Mutations in a minibinder against holo-[acyl-carrier-protein] synthase

The target is holo-[acyl-carrier-protein] synthase from Gammaproteobacteria.

Target sequence: MIVGIGTDLIQVGRIRKALNRLGDRFARRILTPEELTVFLSHYDQAAFLAKRFAAKEALSKALNTGIGAISWQNVQISNTSAGAPGIRLHGHAQELFIQRGGRNIFLSLSDERDYALAFVVLSSEGS

Starting binder sequence: HPKPFKMKLFTELGVFISVEPLNGETFTAEEAEKMKQAWIEAAKAPTAEEIFEKFKKAVEKILQ

The predicted pose of the binder on its target:
């Protein structure tokens, strides 16, 4: 069943300001190399980054692992061929997920005005 | 009796909320879907504190 839930609401404007101030170094800290490749050619880089930031923060909260327990690089956001977003874990994040009894992760991303919203569900049931 | 849970609010760069079932409990898929809809609605509130309280009250109702 469901072993954890995490949410995030982030203002896209705050991400845009950080991106403008820090440049691609900010994005490189948050995004995996695969995600960064998509980011660099994306027409709305701040919105793209805000959604990935929100998803990864929501995941960390769903794991309830404590402050700084997982790396941004341990979490990969990608879409299926149908366009649905998903999460793949690696490294320490994957270890914690498995220890929690996790078998599957569900991700919902949406926009509300100037915000990116994420909702992450950790399930003990496999596919 | 309501299903026991733990909820935490974090406010540094945005509004982050964790919801954890307690005492070896789990949430059902139906409860999780209701929480997702409740989150979307609560996120419309103007402040982090209002978002948290609105979401918390909704989760309490869902888990009764």
């Amino acid at each position: 069943m469901i072993v954890g839930i995490g949410t995030d609401l982030i203002q896209v404007g705050r991400i845009r300001k950080a991106l403008n101030r820090l440049g691609d170094r900010f994005a490189r800290r948050i995004l995996t190399p695969e995600e960064l490749t998509v980011f660099l050619s994306h027409y709305d880089q701040a919105a793209f980054l805000a959604k990935r930031f929100a998803a990864k923060e929501a995941l960390s909260k769903a794991l309830n692992t404590g402050i700084g327990a997982i790396s941004w690089q341990n979490v990969q956001i990608s879409n299926t061929s149908a366009g649905a977003p998903g999460i793949r874990l690696h490294g320490h994040a994957q270890e914690l997920f498995i220890q929690r009894g996790g078998r599957n992760i569900f991700l919902s991303l949406s926009d509300e005005r100037d915000y990116a919203l994420a909702f992450v569900v950790l399930s003990s049931e496999g596919s | 009796h309501p299903k026991p849970f733990k909820m935490k609010l974090f406010t540094e760069l945005g509004v982050f909320i964790s919801v954890e079932p307690l005492n070896g409990e789990t949430f059902t898929a139906e409860e999780a879907e209701k929480m997702k809809q409740a989150w979307i609605e609560a996120a419309k509130a103007p402040t982090a504190e209002e978002i948290f309280e609105k979401f918390k009250k909704a989760v309490e109702k869902i888990l009764q």

Nothing here is measured in a lab: both the structures and the effect of each mutation are computed predictions.

The first mutant is E20H, on the binder's second strand, where Glu20 hydrogen-bonds to Asn64 in a target loop. It ranks worse than the starting design, which remains the parent sequence. The mutant cannot be placed on the target with confidence, so there are no new contacts to interpret. In this background, histidine apparently does not make up for the glutamate.

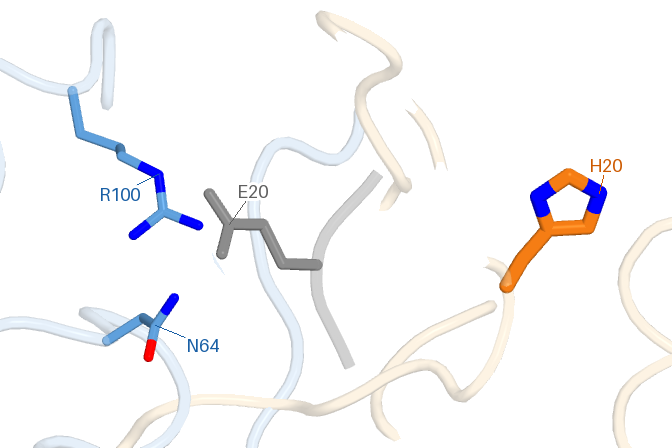
E20H laid onto the parent's pose, with the old side chain in gray, the new one in orange, and target Asn64 and Arg100 in blue. Dashes in these pictures mark polar contacts in a single prediction; only those that persist from model to model count as bonds in the text.

A32M lengthens a side chain on the binder's first helix, where Ala32 rests against target Val121. The mutant is predicted to bind more weakly and is set aside. No reliable binding mode emerges. Methionine suits a hydrophobic neighbor chemically, so the likely trouble is lack of room between the helix and the target's sheet.

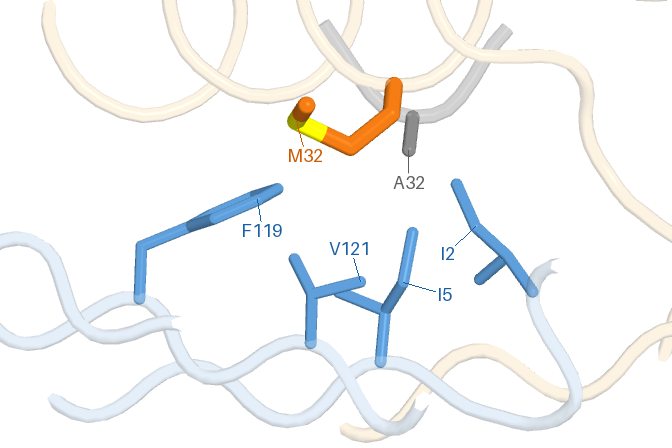
A32M, shown with target Ile2, Ile5, Phe119 and Val121.

On the binder's second helix, F55S replaces a phenylalanine that leans on target Thr7. This mutant underperforms in silico and is dropped. Its position on the target is uncertain, but a small polar serine presumably leaves empty the space that the ring fills beside the target strand.

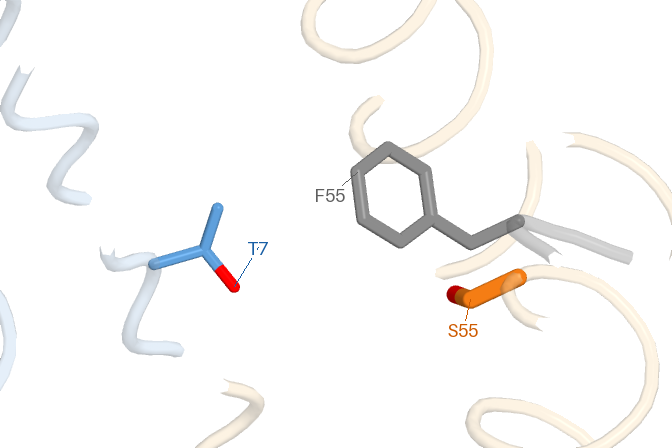
F55S beside target Thr7.

F10W enlarges an aromatic residue on the binder's first strand, where Phe10 lies against target Lys61. The mutation is predicted to improve binding and enters the parent sequence. Trp10 keeps the Lys61 contact, and binder Lys8 gains a hydrogen bond to target Asn64. The broader indole may cover the lysine's aliphatic stem better and settle this strand against the target.

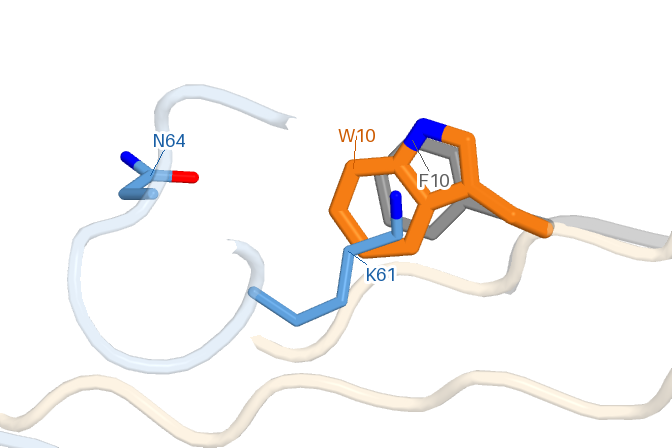
F10W with target Lys61 and Asn64.

L13G removes a side chain from the loop between the binder's strands. Leu13 touches target Arg14 and Phe53, and its backbone hydrogen-bonds to that arginine. The mutant ranks better, so Gly13 is carried forward with Trp10. The glycine retains the backbone bond but loses the packing, and binder Glu12 gives up its own backbone bond to Arg14. These losses do not explain the gain; perhaps glycine lets the loop turn with less strain.

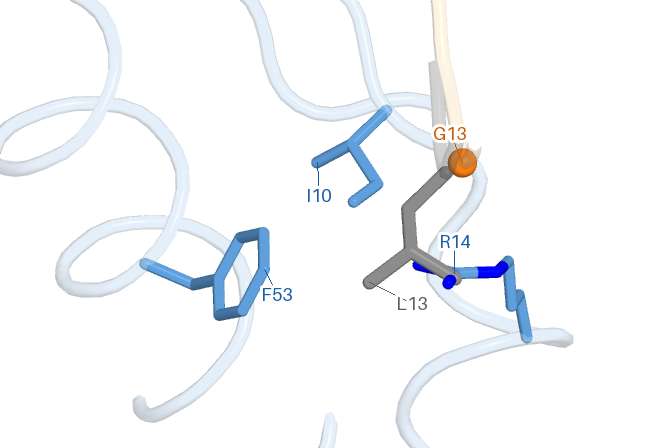
L13G near target Ile10, Arg14 and Phe53.

V19A trims a residue on the binder's second strand. Val19 both pairs with target Ile5 through a main-chain hydrogen bond and nestles against it. The mutant is predicted to bind much more weakly, and valine stays. The prediction yields no trustworthy complex. Alanine offers less hydrophobic surface and favors strand geometry less than a beta-branched residue does, and either could undermine the pairing.

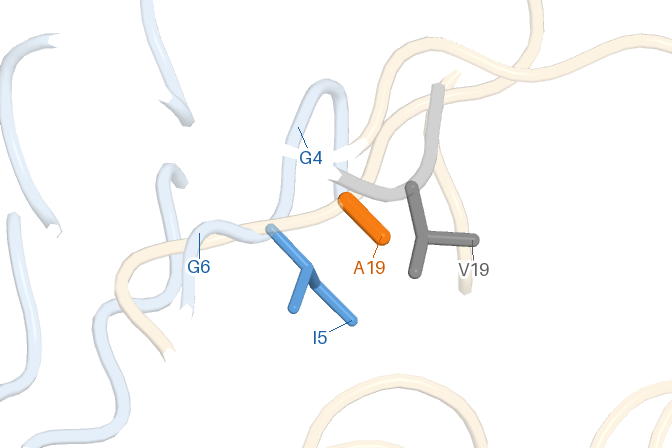
V19A superimposed on the parent's pose, with target Gly4, Ile5 and Gly6.

A32S adds a hydroxyl to binder Ala32, which in the current parent sequence only grazes target Ile2, Ile5, Phe119 and Val121. The ranking is essentially unchanged, and alanine is retained. Ser32 makes the same glancing contacts, suggesting that a little polarity is tolerated here as long as the side chain stays small.

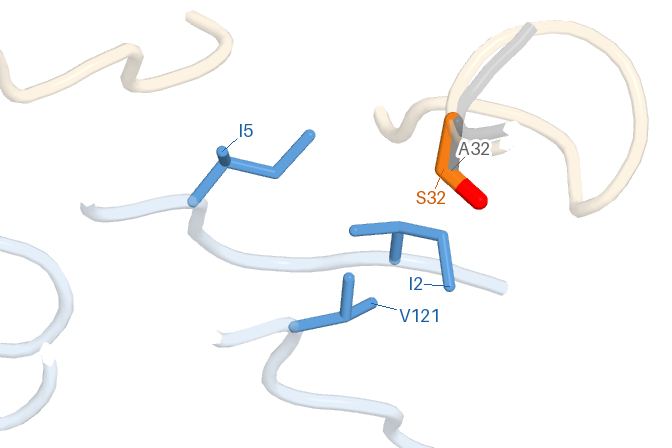
A32S among target Ile2, Ile5 and Val121.

A32F puts an aromatic ring at the same binder position, in place of alanine's light contact with those four hydrophobic target residues. It ranks far worse and is discarded. The binder no longer has a well-defined placement. With serine tolerated and both methionine and phenylalanine penalized, crowding is the simplest reading: a large side chain probably holds the helix off the sheet.

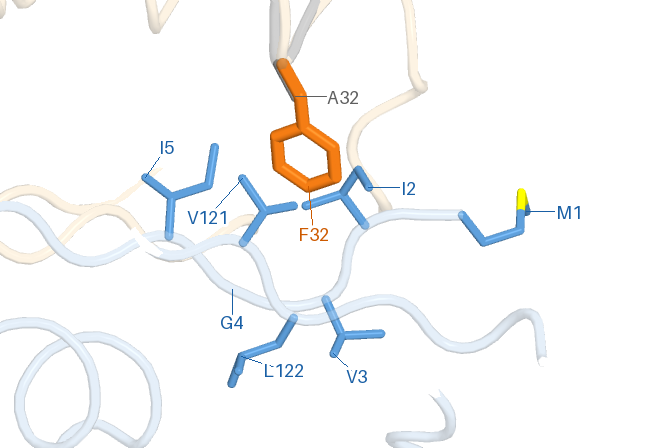
A32F laid onto the parent's pose, with target residues including Ile2, Ile5 and Val121.

V19I adds one carbon to binder Val19, the strand partner and packing neighbor of target Ile5. Predicted binding is about the same, so the parent sequence keeps valine. Ile19 preserves both the main-chain bond and the packing. Taken with the alanine result, this points to a preference for a beta-branched hydrophobic residue, with nothing gained from the extra carbon.

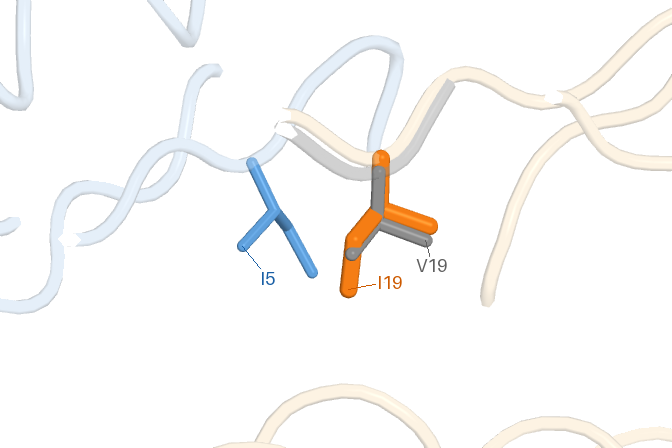
V19I next to target Ile5.

W10Y exchanges the binder's indole, which lies on target Lys61, for a phenol. This is predicted to impair binding severely, and Trp10 remains. The modelled complex is too uncertain to show why. Aromatic character alone seems insufficient, and tryptophan's advantage over both phenylalanine and tyrosine may come from its larger ring surface.

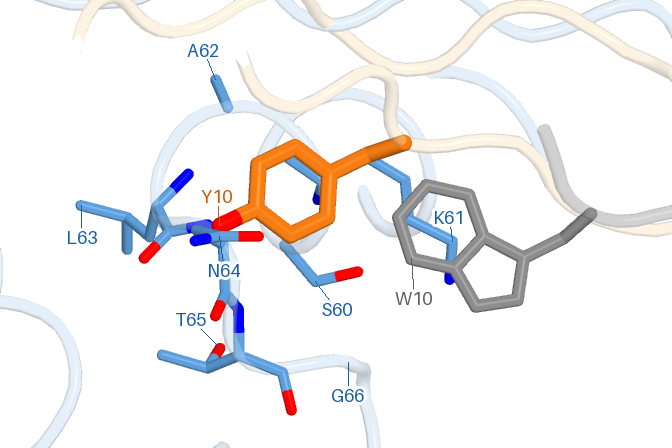
W10Y overlaid on the parent's pose, with the target segment from Ser60 to Gly66.

F55T places a small, branched, polar residue where binder Phe55 meets target Thr7. The mutant underperforms by a wide margin in silico and is not kept. Thr55 makes no consistent contact with the target, and the losses spread. Binder Val19 no longer packs against target Ile5, binder Met35 leaves target Phe119, and binder Trp39 loses its hydrogen bond to the backbone of target Ala118. The phenyl ring probably braces other interface residues from within the binder.

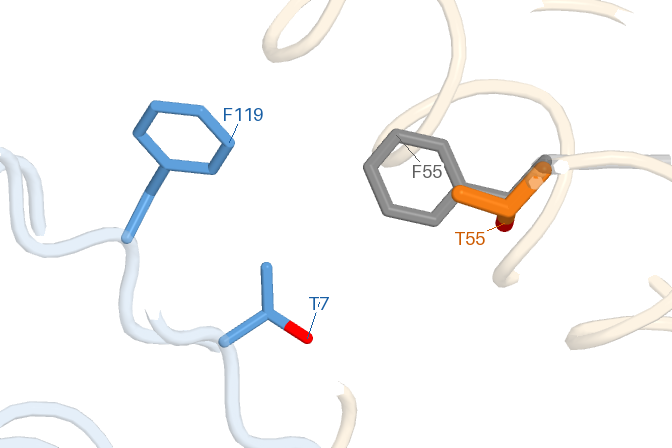
F55T with target Thr7 and Phe119.

E20H is now made in the parent sequence carrying Trp10 and Gly13, where binder Glu20 still hydrogen-bonds to target Asn64. Here the mutant is predicted to bind more tightly, and it becomes the parent sequence. His20 hydrogen-bonds to the backbone of target Ala62 and sits against both Ala62 and Asn64, although binder Val19 loses its packing with target Ile5. The same mutation ranks worse in the starting design, so its effect depends on the background. Possibly the bond from binder Lys8 to Asn64 makes the glutamate dispensable, but no mutant separates the influence of Trp10 from that of Gly13.

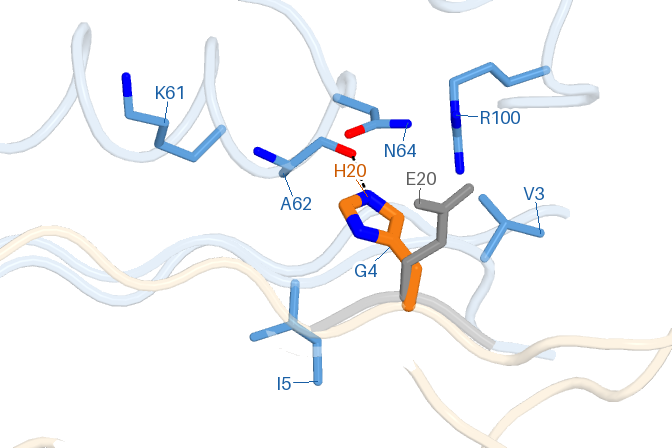
E20H with target residues including Lys61, Ala62, Asn64 and Arg100.

F27R introduces a charge into the loop before the binder's first helix. Phe27 shares a main-chain hydrogen bond with target Ile2 and tucks against Ile2 and Ile5. The mutant ranks far worse, leaving the parent sequence as it is. No dependable arrangement of the two chains is predicted. Two isoleucines offer a guanidinium group no compensation for shedding water, which probably accounts for the penalty.

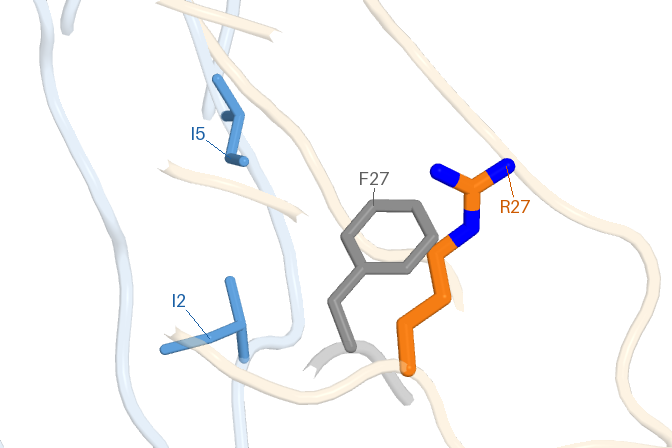
F27R laid onto the parent's pose, beside target Ile2 and Ile5.

P21F changes the proline toward the end of the binder's second strand, which contacts target Val3. Much weaker binding is predicted, and Pro21 stays. With the binder's placement unresolved, the cause is a guess: the phenyl ring may be too bulky, or the chain may need proline's restricted backbone as it leaves the strand.

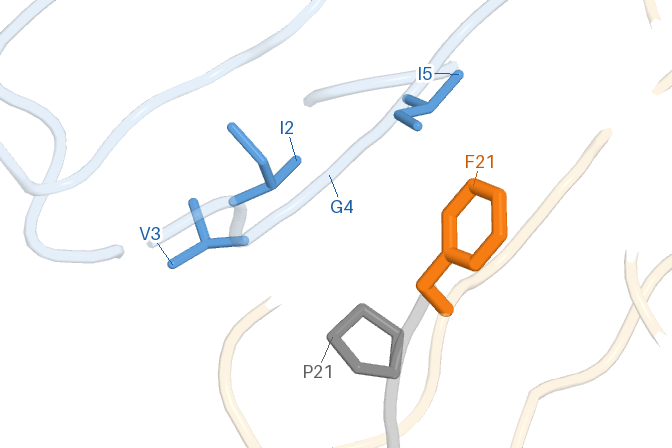
P21F superimposed on the parent's pose, with target Ile2, Val3, Gly4 and Ile5.

F55L substitutes an aliphatic side chain for the binder ring that touches target Thr7. The mutation is predicted to impair binding greatly and is not carried forward. Leu55 has no persistent contact with the target. Since serine, threonine and leucine all fall short, hydrophobicity alone seems inadequate, and the reach or flat shape of phenylalanine probably matters.

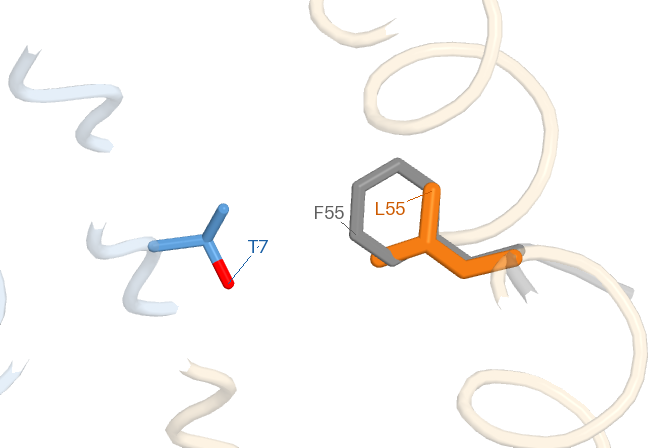
F55L beside target Thr7.

H20F keeps a ring at binder position 20 but removes its nitrogens. His20 contacts target Ala62 and Asn64 and hydrogen-bonds to the Ala62 backbone. The mutant ranks worse, so histidine is retained. Phe20 still touches both residues and also reaches target Gly4, but its side chain cannot make the hydrogen bond. That polar interaction appears to be worth more than the added packing.

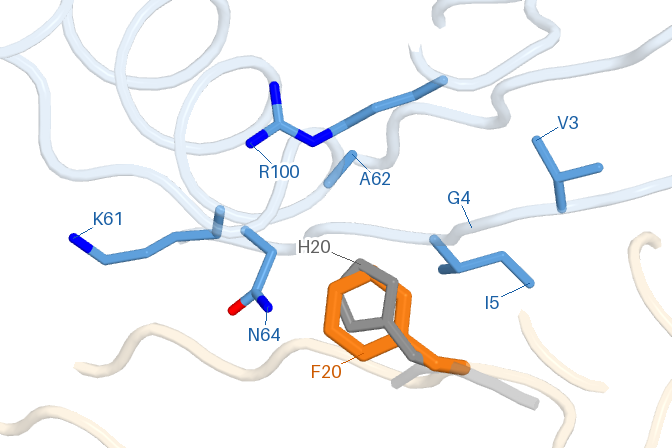
H20F with target residues including Gly4, Ala62 and Asn64.

F16G removes a large side chain from the binder's second strand, where Phe16 lies against target Asp8, Ile10, Glu57 and Lys61. The mutant far outperforms the parent sequence in silico and replaces it. Gly16 only brushes target Thr7, Asp8 and Lys61, but binder Trp10 now extends its contacts to target Asn64, Thr65 and Gly66. Meanwhile, binder His20 stops packing against target Ala62, and binder Phe55 against target Thr7. A phenyl ring is probably a poor match for this largely charged patch, and removing it may let the binder's strands settle with the tryptophan against the target loop.

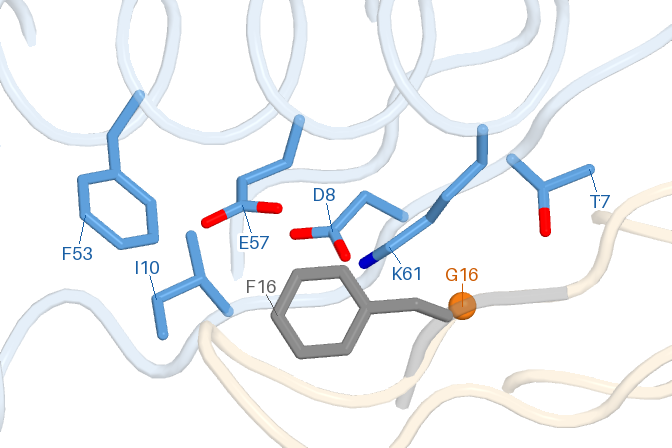
F16G with target Thr7, Asp8, Ile10, Phe53, Glu57 and Lys61.

The best design overall carries F10W, L13G, F16G and E20H. It ranks far better than the starting design, and its interface is predicted with confidence.

Final binder sequence: HPKPFKMKLWTEGGVGISVHPLNGETFTAEEAEKMKQAWIEAAKAPTAEEIFEKFKKAVEKILQ

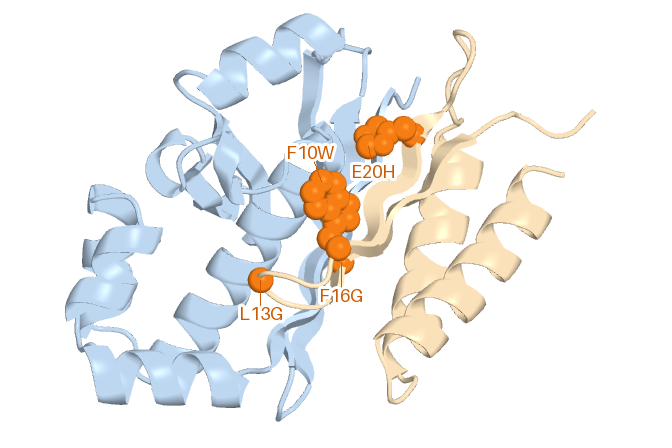
The whole final complex, with the target in pale blue, the binder in pale orange, and the side chains that differ from the start as orange spheres.

Against this target, the predictions favor a binder that pairs with the N-terminal stretch through main-chain hydrogen bonds: binder Val15, Ile17, Val19 and Phe27 with target Leu9, Thr7, Ile5 and Ile2, respectively. Along that run, the binder does best with valine or isoleucine at 19, proline at 21 and phenylalanine at 27. Alanine at 19, phenylalanine at 21 and arginine at 27 are all heavily penalized.

The binder's first helix covers the target's hydrophobic sheet. Binder Met35, Lys36 and Trp39 meet target Phe119, and Trp39 also spans target Thr7 to Leu9, although no mutant tests these three positions. The predictions favor a small residue at binder position 32, alanine or serine, and disfavor bulk there. They also prefer phenylalanine to smaller residues at binder position 55, probably as internal support, since its packing against the target is absent from the final design.

Around target Lys61 and the loop that follows, the favored binder has tryptophan at 10 and, in the presence of Trp10 and Gly13, a histidine at 20 that can hydrogen-bond to the target backbone. Glycine is preferred to the original hydrophobic residues at binder positions 13 and 16. In particular, the predictions argue against a phenyl ring facing target Asp8, Glu57 and Lys61, however well packed it looks.